The starting design is an antibody Fv modelled against a DUF2188 domain-containing protein from Flavobacterium noncentrifugens.

Target sequence: MEHSIHITKTPQGWAAKCSSKCAVLFASENKNAAVLGAIEAAKRLYGKAIVFIHGIDGRILEERNI

Starting design: VH: QVQLQQSGAEVKKPGESLKISCKGSGYSFTIYSIGWVRQMPGKGLEWMGIIDSDDSDTRYSPSFQGQVTISADKSISTAYMQWSSLKASDTAMYYCARILYGEFNIEYGSTVYGLDIWGQGTMVTVSS VL: DIQMTQSPSTLSASVGDRVTITCRASQSVYDSVAWYQQKPGKAPKLLIYQASKLQSGVPSRFSGSESGTEFTLTISSLQPDDFATYYCQQSYDGDITFGQGTKLEIK

Structure prediction before any mutation:
């Protein structure tokens, strides 16, 4: 099964979650730190995943296969 | 108390430049985004665009792309809207507002919940 | 872009009346709808978000609901302070748009 991770703007900054009911995988006030930390966490936990990076308006702006 | 304080009203002539400001206080400016809304006299609300207060990433409504420049200076907790050459049709009230974000949940569609804190507005009048 | 068609354009009502204002989205926006109140000369004020969630400090006589692509704002018992213009707004998928507005006037 291929894992999906979403990085979105939140009330606490930026956070990464899977596409279903799961805990926050990584969070940071800084967008770039949240992206890098989420990719690292996803590689460690899942090996392979699709990471969707959302813009400040909620739109998916970027898709990365890791 | 969370506030957005906008610069004062402007009376300008066509062709002049203008930069108006929106200063946030009482909250962590870089965690939230700032949106801009135009209201022409006697008309409704129009979405103009949004800026990330931290890295200045900016998204414009298609109707306003190329018409204005949205910017921010996080060191002084301030967002800006700028015109290089004003037109009479730019006469309007301009509001800045803070984006209310929610947590990601694929079942709810969007983490952008709305505009929870609004500036008082800057009236811009452009006439010969 | 996603259109929000708001009705009616003007609504006349008396203190104590129950009033309903409607917005229809041109496509599914899930619950990504907010409602605002604006009084003359003042900035809009957020009333409802996520179609039905009441913003802090907003009186409980205000409520929101959804059915498919139709969204409603209801004021259960109109007060003098409620005469204002109301706007819906959708924020689905980065496509932010407002309804045309409903002016609520005293009868």
């Amino acid at each position: 099964m291929e894992h999906s991770i979403h990085i979105t703007k939140t009330p606490q900054g930026w956070a990464a979650k899977c596409s279903s009911k799961c805990a926050v995988l990584f969070a940071s006030e800084n967008k770039n730190a949240a992206v890098l930390g989420a990719i690292e966490a996803a590689k460690r936990l899942y090996g392979k995943a699709i990471v969707f990076i959302h813009g400040i308006d909620g739109r998916i702006l970027e898709e990365r296969n890791i | 108390q969370v506030q957005l304080q906008q610069s004062g009203a402007e009376v300008k002539k066509p062709g002049e430049s203008l930069k108006i400001s929106c200063k946030g206080s009482g909250y962590s400016f870089t965690i939230y985004s700032i949106g801009w809304v135009r209201q022409m006299p006697g008309k409704g609300l129009e979405w103009m665009g949004i800026i990330d207060s931290d890295d200045s990433d900016t998204r414009y409504s298609p109707s306003f792309q190329g018409q204005v420049t949205i910017s921010a200076d996080k060191s002084i907790s301030t967002a800006y809207m700028q015109w290089s050459s004003l037109k009479a049709s730019d006469t309007a009230m301009y509001y800045c507002a803070r984006i209310l974000y929610g947590e990601f949940n694929i079942e709810y569609g969007s983490t952008v919940y709305g505009l929870d804190i609004w500036g008082q507005g800057t009236m811009v009048t452009v006439s010969s | 872009d996603i259109q929000m068609t708001q009705s009616p354009s003007t609504l006349s009502a008396s203190v104590g009346d129950r009033v309903t204002i409607t917005c229809r989205a041109s496509q599914s926006v899930y619950d990504s709808v907010a409602w605002y109140q604006q009084k003359p000369g003042k900035a809009p004020k957020l009333l409802i978000y996520q179609a039905s969630k009441l913003q802090s400090g907003v009186p409980s006589r205000f409520s929101g609901s959804e059915s498919g692509t139709e969204f409603t704002l209801t004021i259960s018992s109109l007060q003098p302070d409620d005469f204002a213009t109301y706007y819906c707004q959708q924020s689905y998928d980065g496509d932010i748009t407002f309804g045309q507005g409903t002016k609520l006037e005293i009868k």

HC and LC mark the binder's heavy and light chains, each numbered sequentially rather than by an antibody scheme. All structures, and all verdicts on whether binding rises, falls or holds, are computed rather than measured.

At the outset, HC I50, D52 and Y101 gather around target I56. HC I31 hydrogen-bonds through its backbone to target K9, HC F104 and T111 rest on target T8, and HC V112 meets target D57. LC G94 and D93 add backbone hydrogen bonds to target D57 and R59, respectively.

The first candidate puts HC I31P and D52P on the binder, and predicted affinity falls far below that of the starting design. HC I31 originally lies against target Q12 and E29 as well as bonding to K9, and HC D52 touches target I56. The variant cannot be placed reliably. Proline restricts the backbone and may distort either loop, but the two effects cannot be separated.

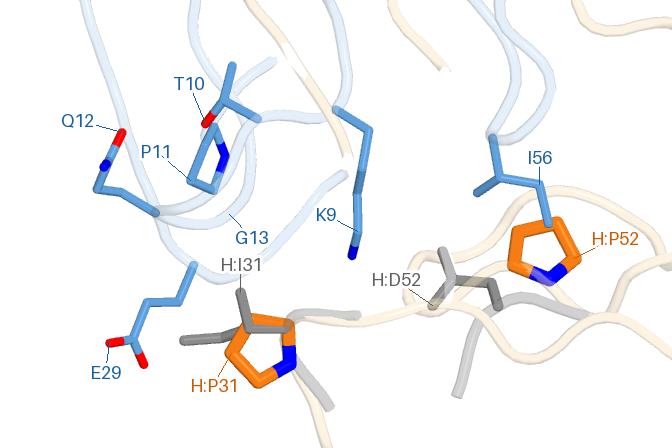
HC I31P and D52P laid onto the earlier pose near target K9, Q12, E29 and I56, with old side chains gray, new ones orange and target residues blue. Here and below, any dashes link polar atoms that lie close in one sampled model; the text counts only contacts that most of the models share.

With HC D54F applied, binding is predicted to stay about the same. The aspartate only grazes target E29 and N30, whereas the ring packs against both. Elsewhere, salt bridges to target K9 and K17 and a hydrogen bond to S20 appear, while HC Y101 loses its packing on target I56. These shifts may cancel, and the replacement is not kept.

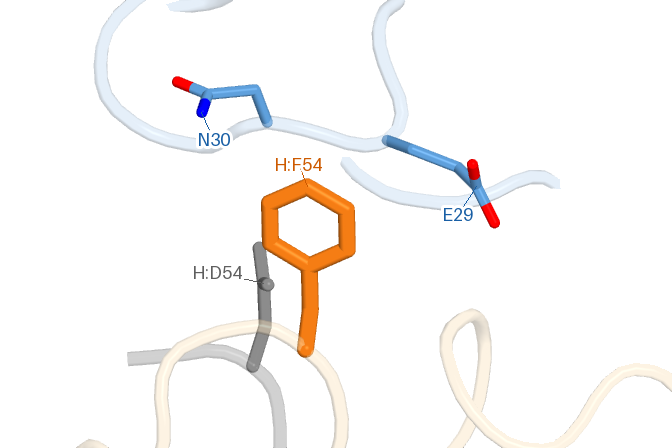
HC D54F beside target E29 and N30.

Computed affinity following HC Y101A drops sharply against the best design so far. The tyrosine spans target K9, T10 and I56 and hydrogen-bonds to the I56 backbone. Alanine yields no dependable pose, probably because a methyl group cannot bridge these two target segments.

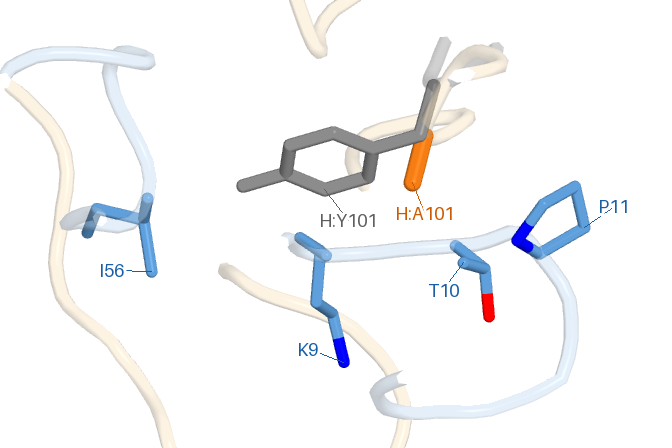
HC Y101A near target K9, T10, P11 and I56.

Candidate HC D52V has a much lower predicted affinity than the best design so far. The aspartate lies against target I56, and with valine the binding mode becomes uncertain. Although valine seems a natural partner for isoleucine, this site may need aspartate's polarity or shape.

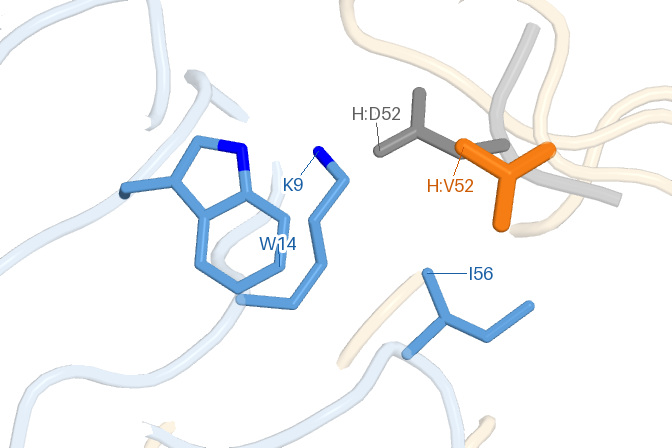
HC D52V with target K9, W14 and I56.

With HC Y101T in place, binding is expected to be greatly reduced. No convincing arrangement replaces the tyrosine's contacts with target K9, T10 and I56. Together with the alanine result, this suggests that a hydroxyl is of little use without the ring's reach and surface.

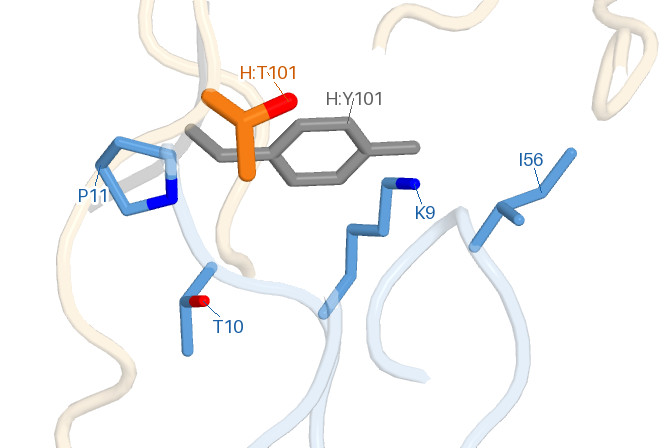
HC Y101T facing target K9, T10, P11 and I56.

Modelled affinity decreases following HC I50F with LC D93E and D95S. Beforehand, HC I50 packs against target I56, while LC D93 bonds to target R59 and LC D95 brushes it. The new contacts are uncertain. Phenylalanine might crowd target I56, but either light-chain replacement could also be responsible.

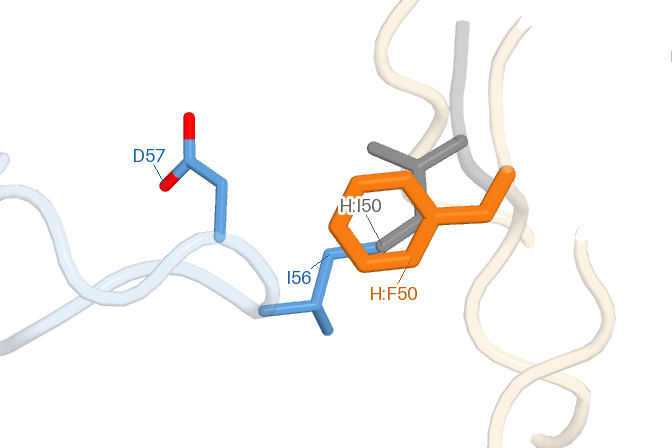
HC I50F next to target I56 and D57.

The candidate pairing HC I51F with LC D95Y shows a large predicted loss of affinity. The original residues only skim target I56 and R59, respectively, and the variant has no trustworthy pose. Such faint contacts do not explain the loss.

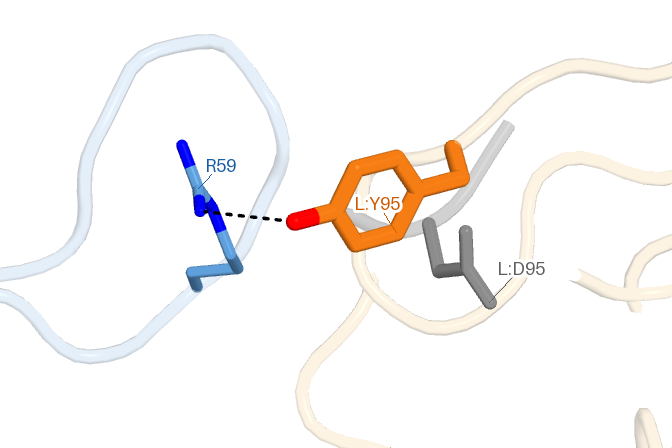
LC D95Y beside target R59.

With HC D52V, R59S and G102L applied, computed binding is far weaker. Serine removes a positive charge near target R59, and leucine adds bulk where glycine lightly touches target K9, T10 and P11. The resulting complex is too uncertain to interpret. Since HC D52V is strongly unfavorable alone, little can be learned about its companions.

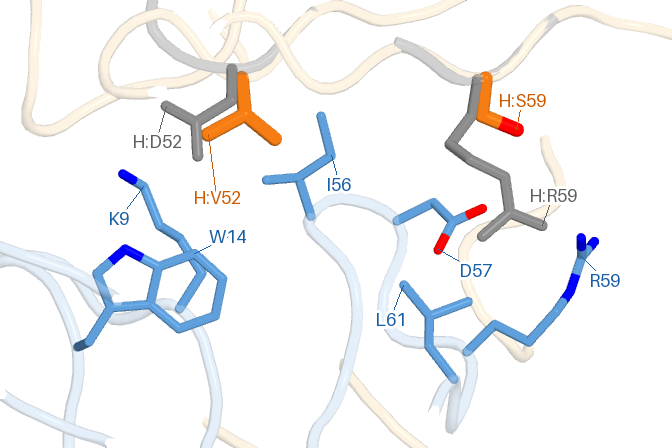
HC R59S and D52V laid onto the earlier pose near target K9, I56, D57 and R59.

Predicted affinity following LC G94K falls steeply. Glycine shares a backbone-to-backbone hydrogen bond with target D57, and the lysine variant finds no well-defined placement. A positive charge looks attractive beside aspartate, but the close approach may depend on glycine's small size or flexibility.

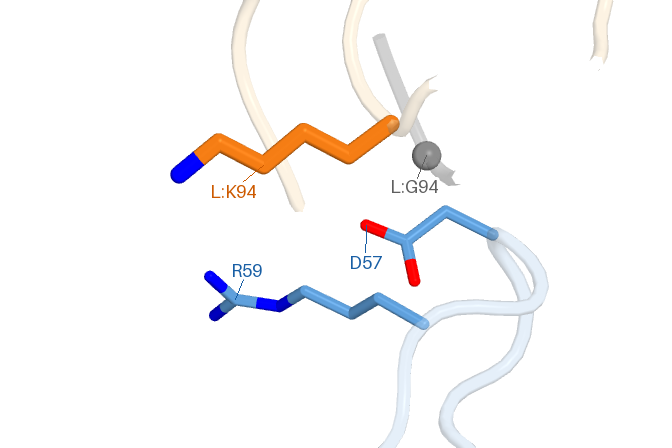
LC G94K near target D57 and R59.

Candidate HC S28K raises predicted affinity above that of the starting design. Serine makes no lasting target contact, whereas lysine lies against target E29 and forms a salt bridge with it. Length and complementary charge plausibly extend the interface here. The replacement is carried forward into the best design so far.

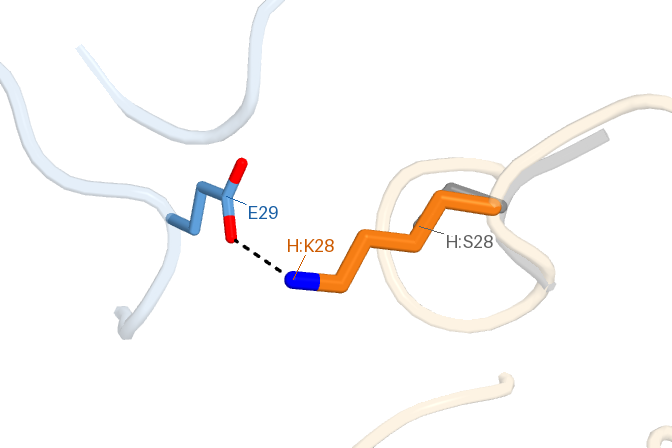
HC S28K with target E29.

With HC S33V, I99V and I106F added, binding is predicted to improve. HC V33 packs against target I56, which serine scarcely reached. HC I106 by now rests on target H6, S19 and S20, and phenylalanine extends that coverage to K17 and C18. Neither residue at HC position 99 steadily touches the target. Fuller packing is a likely cause, though no replacement is tested alone, and all three are kept.

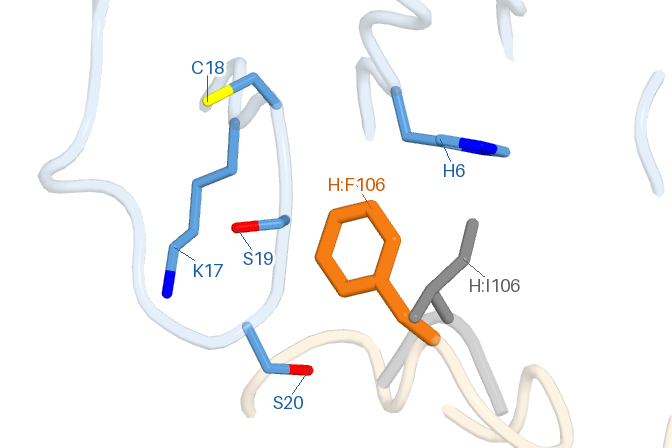
HC I106F among target H6, K17, C18, S19 and S20.

Computed affinity following HC Y101S and F104S decreases relative to this new best design. HC S101 still meets target K9 and T10 but loses both the packing and the hydrogen bond at I56. HC F104 covers target H6, T8 and H54, while its serine replacement merely grazes S20. New packing by HC E103 and F106 apparently cannot make up for the missing rings.

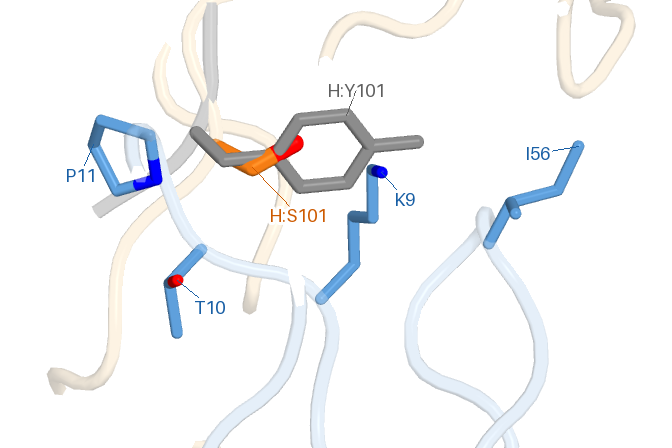
HC Y101S near target K9, T10, P11 and I56.

The candidate carrying HC D57E and V112I has higher predicted affinity than the best design so far. HC D57 hardly reaches target K31 and I56. Glutamate, one methylene longer, forms a salt bridge with K31, packs against target G55 and I56, and hydrogen-bonds to the I56 backbone, though it also nears the like charge of target D57. HC I112 touches target D57 less than valine did, and HC F104 loses its packing on target H6. The contacts point to glutamate as the source of the gain without isolating it. Both replacements are retained.

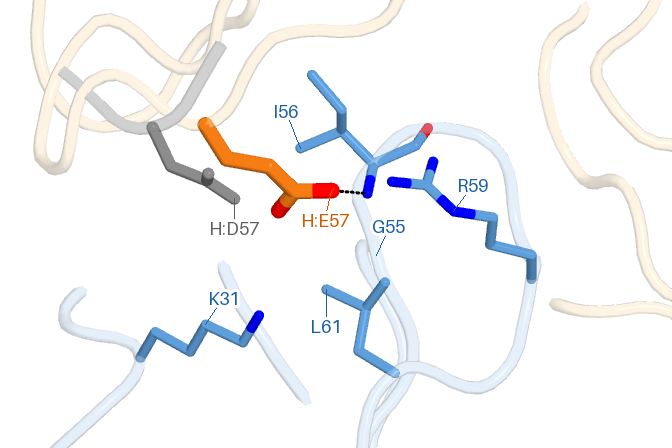
HC D57E with target K31, G55 and I56.

With HC T111N applied, binding is expected to be roughly maintained. Threonine at this stage just brushes target K9, and asparagine hydrogen-bonds to that residue's backbone. The bond may only repay the cost of shedding water, and the replacement is not adopted.

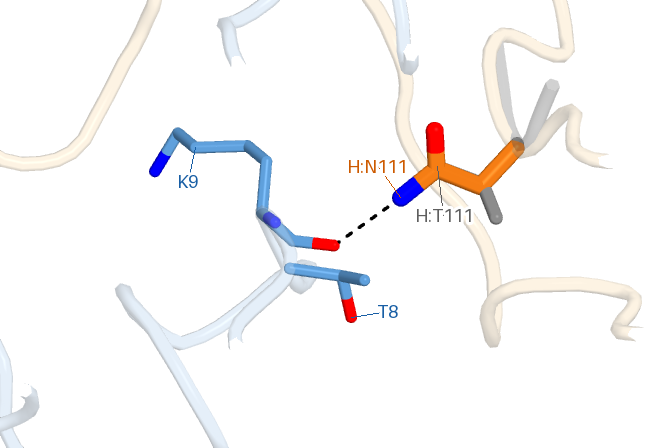
HC T111N beside target T8 and K9.

Modelled affinity following LC Y30G is about level with the best design so far. Neither residue holds a steady target contact, which may explain the tolerance. The backbone bond between LC G94 and target D57 reappears without a clear benefit, and the tyrosine stays.

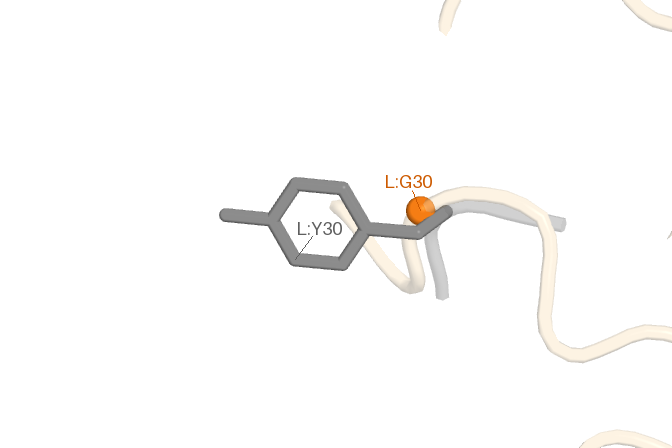
LC Y30G, with no target residue near enough to draw.

The best design overall carries HC S28K, S33V, D57E, I99V, I106F and V112I. Its interface is confidently modelled, and it is predicted to bind far better than the starting design.

Final design: VH: QVQLQQSGAEVKKPGESLKISCKGSGYKFTIYVIGWVRQMPGKGLEWMGIIDSDDSETRYSPSFQGQVTISADKSISTAYMQWSSLKASDTAMYYCARVLYGEFNFEYGSTIYGLDIWGQGTMVTVSS VL: DIQMTQSPSTLSASVGDRVTITCRASQSVYDSVAWYQQKPGKAPKLLIYQASKLQSGVPSRFSGSESGTEFTLTISSLQPDDFATYYCQQSYDGDITFGQGTKLEIK

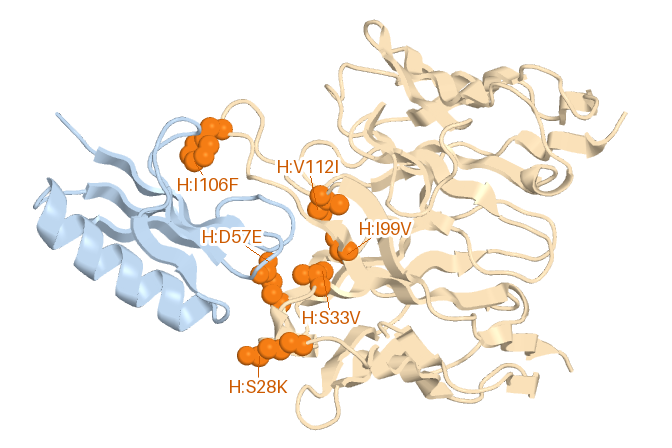
The whole final complex, with the target pale blue, the binder pale orange and side chains that differ from the start as orange spheres.

The predictions favor a binder that surrounds target I56 with HC V33, I50, D52 and Y101, with the tyrosine also reaching across target K9 to P11 and HC I31 bonding to K9. They favor aromatic rings at HC 104, over target T8 and H54, and at HC 106, over target H6 and K17 to S20, although both positions were changed only in combinations. Long, complementary charged side chains complete the interface: HC K28 pairs with target E29, HC E57 with target K31, and HC R59 with target D57.

They disfavor small residues at HC 101, valine at HC 52 and lysine in place of LC G94. The paired prolines at HC 31 and 52, and the combinations containing phenylalanine at HC 50 or 51, are also best avoided. Extra contact from HC F54 or N111 brings no clear predicted gain.